# Substitutions in a minibinder against a Phytophthora polyprotein

The target is a Phytophthora polyprotein, possibly just one domain of it.

Target sequence: MTDTEEQLRLAAQEFMTKNKSDIIKLDVSTYSGEGEGRLHLNRWFCEVEIAVEARQISTELARTRFVLSKEEKKAKEWALTKLVADESCFPTVQSMKADLRLEFEPP

Starting binder: SPESEEEFEEALVKDEKEYLKELIHELIEAIAEAAKKNDENVEIVRQASRITRLAAKIVANENMTPEELRSASEILEEVLQVLRAQ

This is the structural model for those sequences.
Amino acid sequence: MTDTEEQLRLAAQEFMTKNKSDIIKLDVSTYSGEGEGRLHLNRWFCEVEIAVEARQISTELARTRFVLSKEEKKAKEWALTKLVADESCFPTVQSMKADLRLEFEPP
Amino acid sequence: SPESEEEFEEALVKDEKEYLKELIHELIEAIAEAAKKNDENVEIVRQASRITRLAAKIVANENMTPEELRSASEILEEVLQVLRAQ
């Protein structure tokens, strides 16, 4: 569906150009749960929370999926494994953060 | 391993489609709010409605990769931010 994707991209560019607000372009780093990056969990939570608020994502379903969209490698594999076992395993961002701390936060 | 790579791919596609669907719902709400808030929002409402329809076509396509779905979601995140700032 390359044509529809291109149409979406172009329509969005036009929308942004015509309706200029200062878009908060806070790039959220991905969290891998590996190596030295493992130590950045709390910093990453701060980045995610700021981005969720800035983008005005309001439902807990969308918020948890935004968090999941910023995971990679071991952290993504962990989250997908939990979703395969229980599709309701991440009901809120707060419960998801608690689970991430248990799995990845250094003691 | 009890989980196969195919099983993870299917779960990822399902998850990415659920996210994109939820963003579409939030965008529909934001369009309705913008239309009610200011009658002068006709053009922005028209533009956002077209974006929503294009995203719905992407959700309906059974051949989308997780990366393509993620890219569409990231576009909608930005559109939602601008629209709700109106």

All structures and binding changes here are computed predictions, not lab measurements.

## Y19E, M64H, A85H

Under Y19E, M64H and A85H, predicted affinity goes down. In the parent (here the starting binder), Tyr19 lies against target Ala62, Arg65 and Phe66, and Met64 against target Glu5. The mutant cannot be placed reliably, so the cause stays open.

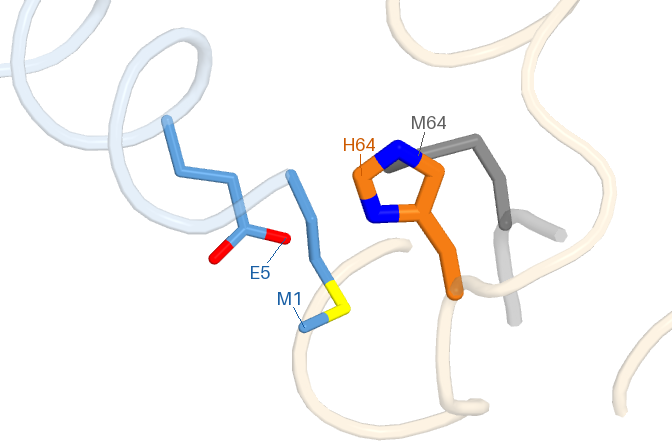
M64H near target Met1 and Glu5, with the old side chain gray, the new orange and target residues blue. Each close-up shows one of several predicted models, with close polar atoms joined by dashes; the text goes by what most predictions agree on, which may be fewer bonds.

## D15F, Y19A, E78D

Adding D15F, Y19A and E78D should make binding much tighter. Phe15 trades Asp15's salt bridge to target Arg65 for packing across target Leu61, Thr64, Arg65, Leu68 and Leu83. That largely greasy patch plausibly suits a ring, and the smaller Ala19 may make room. Asp78 gains a salt bridge to target Lys25, so credit cannot be assigned individually. This mutant becomes the parent.

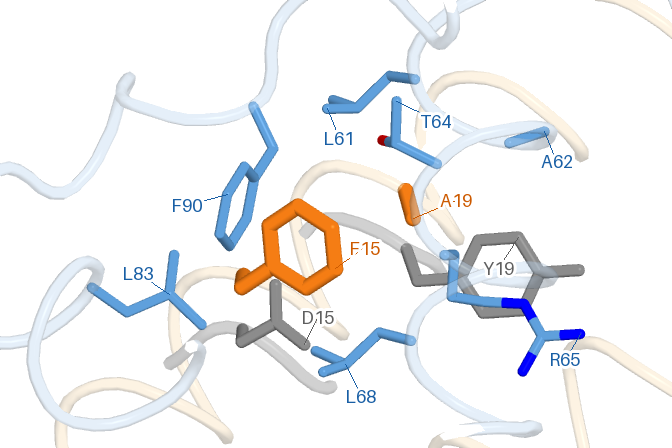
D15F and Y19A among target Leu61, Arg65, Leu68 and Leu83.

## A11V, I44A, R70E

If tested, A11V with I44A and R70E should come out about level with the parent, which stays. Val11 meets target Leu83 and Val84 just as alanine does. Ala44 mostly withdraws from target Phe15 and Asn19, and Glu70 from target Ser69, suggesting these contacts are minor or compensated.

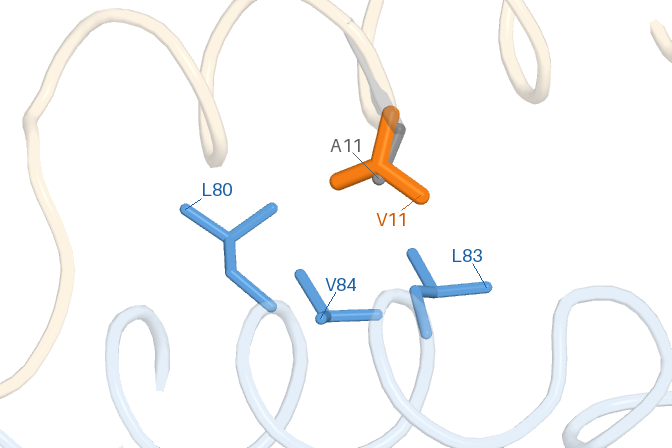
A11V beside target Leu80, Leu83 and Val84.

## E7W, L12A, F15W

Predicted affinity with E7W, L12A and F15W is severely compromised. No dependable complex emerges. Tryptophan may overfill the site of binder Phe15, while L12A shortens a side chain that rests on target Leu80.

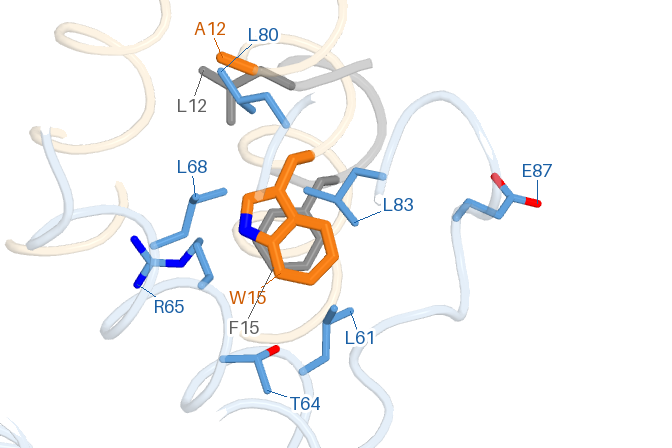
F15W and L12A near target Leu61, Leu68, Leu80 and Leu83.

## F8Y, A19W, V79W

Together, F8Y, A19W and V79W sharply decrease modelled affinity. The parent's Ala19 sits against target Leu61 and Arg65, and its Val79 against target Phe15 and Met16. Tryptophans could crowd both sites, though the mutant's placement is uncertain.

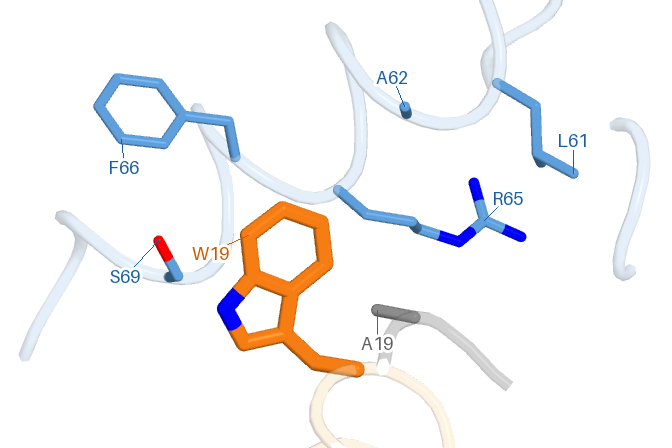
A19W near target Leu61, Ala62, Arg65 and Phe66.

## F15W, E43L, D78L

Under F15W, E43L and D78L, computed affinity drops steeply. The model offers no trustworthy arrangement, but leucines cannot keep the salt bridges from binder Glu43 to target Lys18 and binder Asp78 to target Lys25. Binder Trp15 is again a suspect.

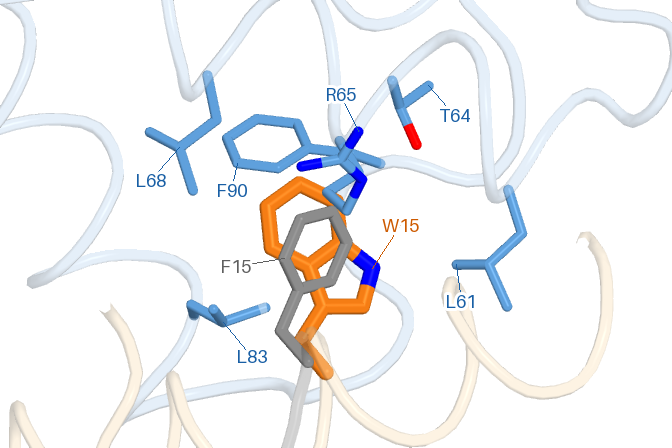
F15W amid target Leu61, Arg65, Leu68 and Leu83.

## E16K, I44F, E74Q

Adding E16K, I44F and E74Q should make binding far weaker. The parent's Glu16 touches target Arg65, which might repel a lysine, and a ring may not fit where its Ile44 meets target Phe15 and Asn19. Without a reliable structure, both are guesses.

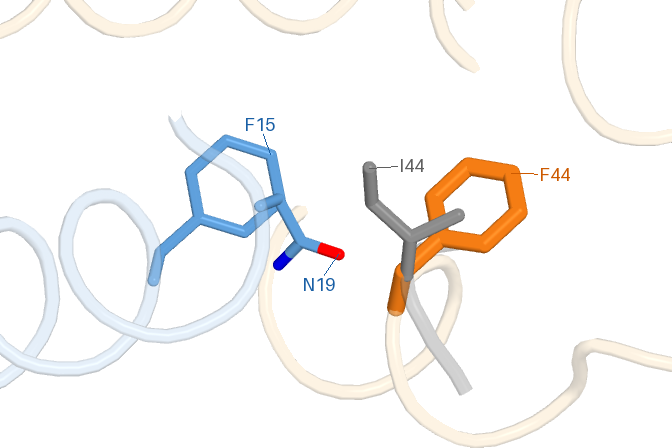
I44F beside target Phe15 and Asn19.

## E16S, E22D, E77R

The E16S, E22D, E77R mutant should finish far behind the parent. Its docking is unresolved, but E77R replaces a salt bridge partner of target Arg65 with a like charge, and E16S removes another neighboring acid.

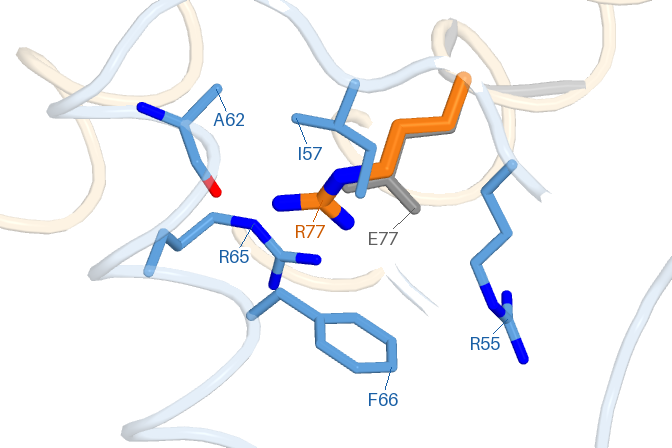
E77R overlaid on the parent's pose, near target Arg55, Ile57 and Arg65.

## E3P, E18R, E74D

Predicted affinity with E3P, E18R and E74D is improved. These positions previously contribute little contact. Now Pro3 rests on target Val84, while Arg18 lies along target Leu61 and hydrogen bonds to the backbone of target Glu87. Asp74 forms a salt bridge with target Arg65, perhaps because the shorter acid is better positioned. All three carry forward.

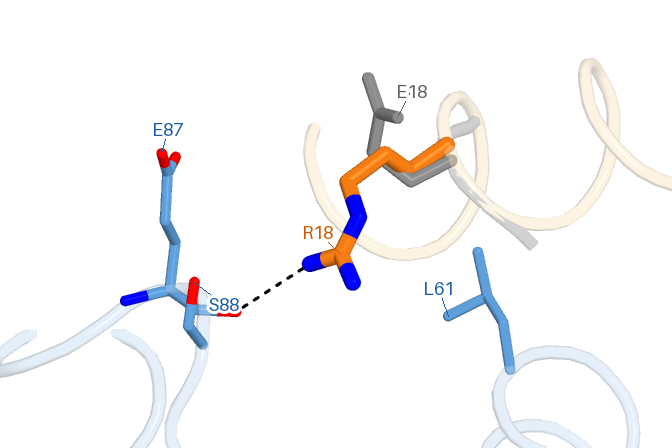
E18R near target Leu61, Glu87 and Ser88.

## F8K, E26Q, R70S

Within the binder, F8K, E26Q and R70S increase expected affinity. Lys8 retains phenylalanine's contact with target Leu80 and Val84 while pairing with target Glu77. Ser70 hydrogen bonds to target Arg65, probably relieving repulsion from the old arginine. Gln26 keeps a hydrogen bond to target Ser58 but loses target Thr59. This becomes the parent.

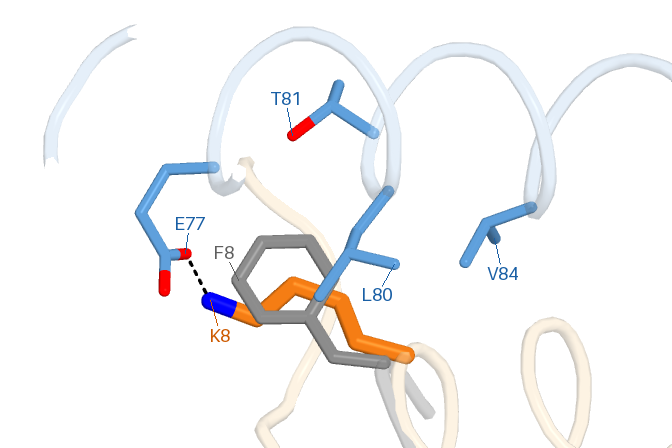
F8K beside target Glu77, Leu80 and Val84.

## K8M, R18K, E22Q

Under K8M, R18K and E22Q, predicted affinity holds roughly steady, and the parent stays. Met8 loses the salt bridge to target Glu77, and Lys18 the hydrogen bond to target Glu87, so neither link looks essential. Gln22 preserves the hydrogen bond to target Thr59.

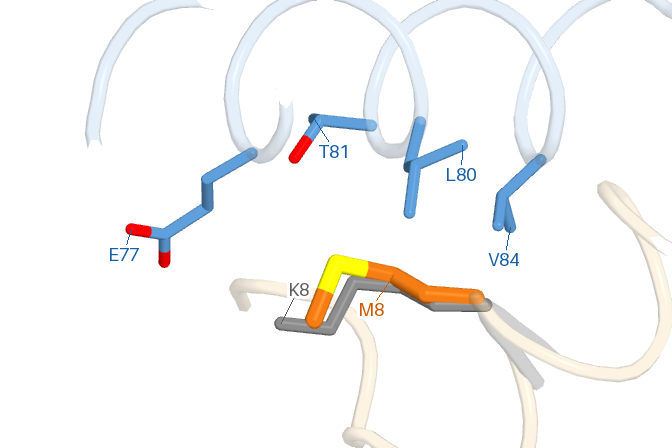
K8M near target Glu77 and Leu80.

## E22W, Q47N, V82Y

Adding E22W, Q47N and V82Y should weaken binding. Trp22 forfeits the hydrogen bond to target Thr59, and the shorter Asn47 the one to target Asn19, which may explain the decline. Tyr82 stays on target Phe15 but exchanges target Met16 for Asn19.

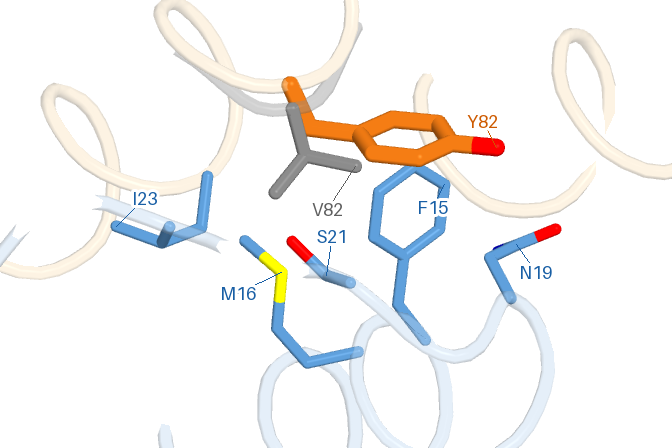
V82Y among target Phe15, Met16, Asn19 and Ser21.

## K8I, E16D, S70R

If tested, K8I with E16D and S70R should trail the parent badly. Arg70 gives up serine's hydrogen bonding and returns a positive charge near target Arg65. Ile8 loses the bridge to target Glu77, but the Met8 mutant tolerates that, making S70R the likelier cause.

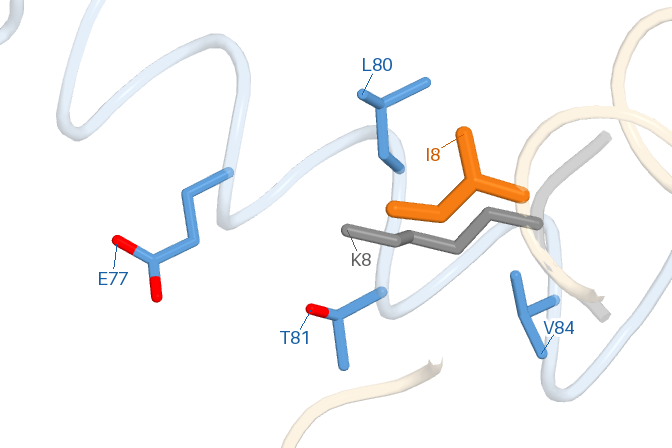
K8I near target Glu77, Leu80 and Val84.

## K8R, F15I, D78E

Modelled affinity with K8R, F15I and D78E is compromised. Ile15 still reaches the target leucines but not target Arg65, and Arg8 touches target Glu77 without a salt bridge. Glu78 stays paired with target Lys25, so the missing ring is a plausible culprit.

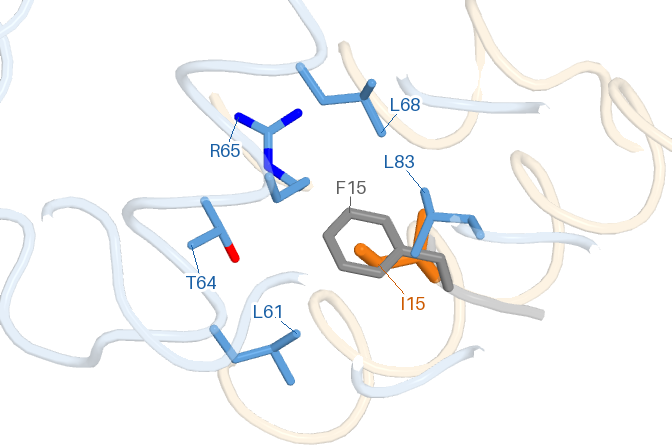
F15I amid target Leu61, Arg65, Leu68 and Leu83.

## S70W, V79D, L83M

Combined, S70W, V79D and L83M greatly decrease predicted affinity. The binder shifts, Trp70 loses serine's hydrogen bonding to target Arg65, and Asp79 leaves target Phe15 and Met16. Burying a carboxylate on that nonpolar surface is probably too costly.

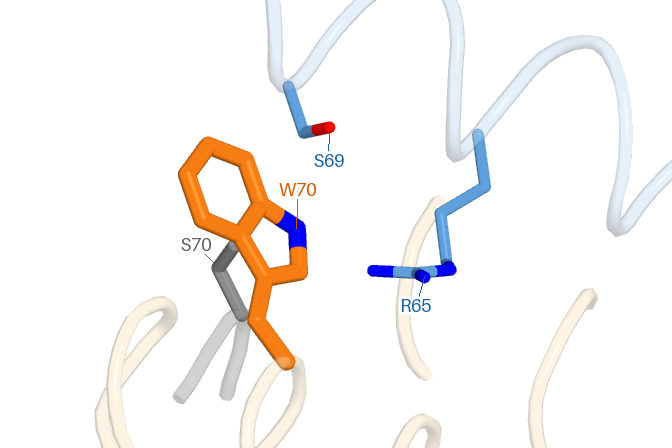
S70W beside target Arg65 and Ser69.

## F15M, E43D, Q47K

Under F15M, E43D and Q47K, expected affinity falls. Met15 lets go of target Leu61, and Asp43 appears too short to bridge to target Lys18. Lys47 abandons target Phe15 and Asn19 to pair with target Glu14, but approaches the like-charged target Lys18.

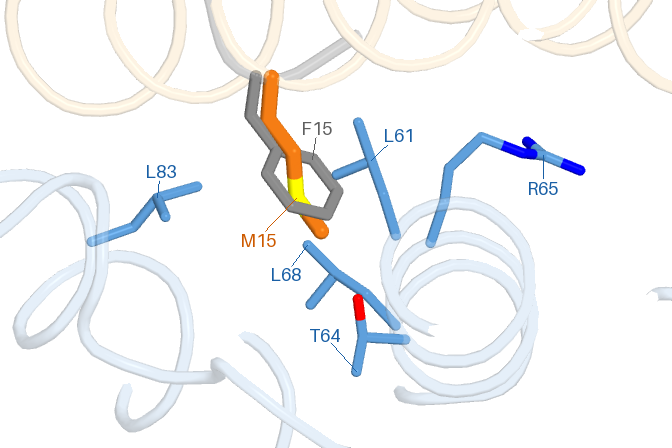
F15M near target Leu61, Thr64, Arg65 and Leu68.

## I51P, E77K, V82K

Adding I51P, E77K and V82K should loosen binding. Pro51 loses isoleucine's contact with target Leu8 and Phe15 and may distort its helix. Lys77 gains hydrogen bonds to the target backbone at Arg55 and Gln56, as Lys82 does at Met16, Asn19 and Ser21, apparently without compensating.

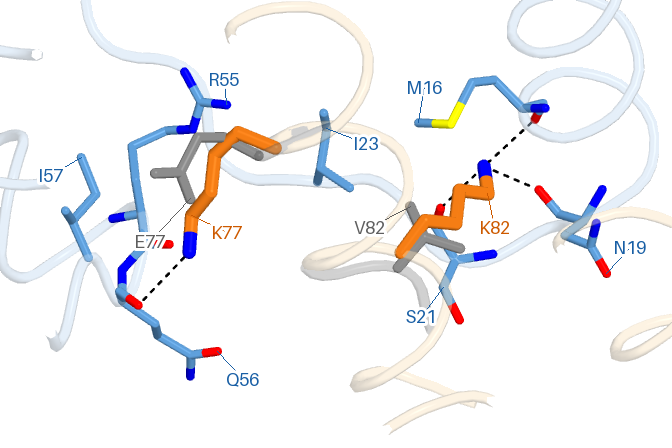
V82K and E77K near target Met16, Asn19, Ser21, Arg55 and Gln56.

## The resulting design and what the target wants

The best design carries E3P, F8K, D15F, E18R, Y19A, E26Q, R70S, E74D and E78D, and is predicted to bind far better than the start.

Final binder: SPPSEEEKEEALVKFEKRALKELIHQLIEAIAEAAKKNDENVEIVRQASRITRLAAKIVANENMTPEELSSASDILEDVLQVLRAQ

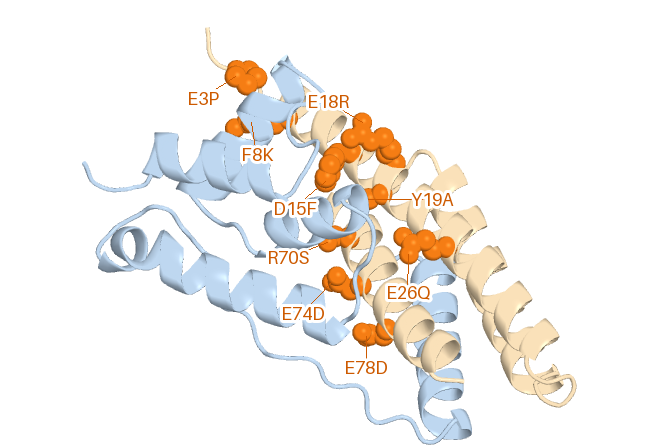
The final complex, with the target pale blue, the binder pale orange and substituted side chains as orange spheres.

Since substitutions always come in groups, individual preferences are inferences. On the binder's first helix, the predictions favor Phe15 against target Leu61, Arg65, Leu68 and Leu83, with a small Ala19 alongside. Binder position 22 suits glutamate or glutamine for hydrogen bonding to target Thr59, and position 8 accepts lysine or methionine.

Around target Arg65, they favor short polar or acidic partners, namely binder Ser70 and Asp74. Binder Glu43 and Asp78 pair with target lysines, while binder Gln47, Ile51, Val79 and Val82 cover target Phe15.

The predictions argue against replacing binder Phe15, adding bulk at binder positions 19, 44 or 79, placing positive charge near target Arg65, burying an acid against target Phe15 and Met16, or putting proline at binder position 51.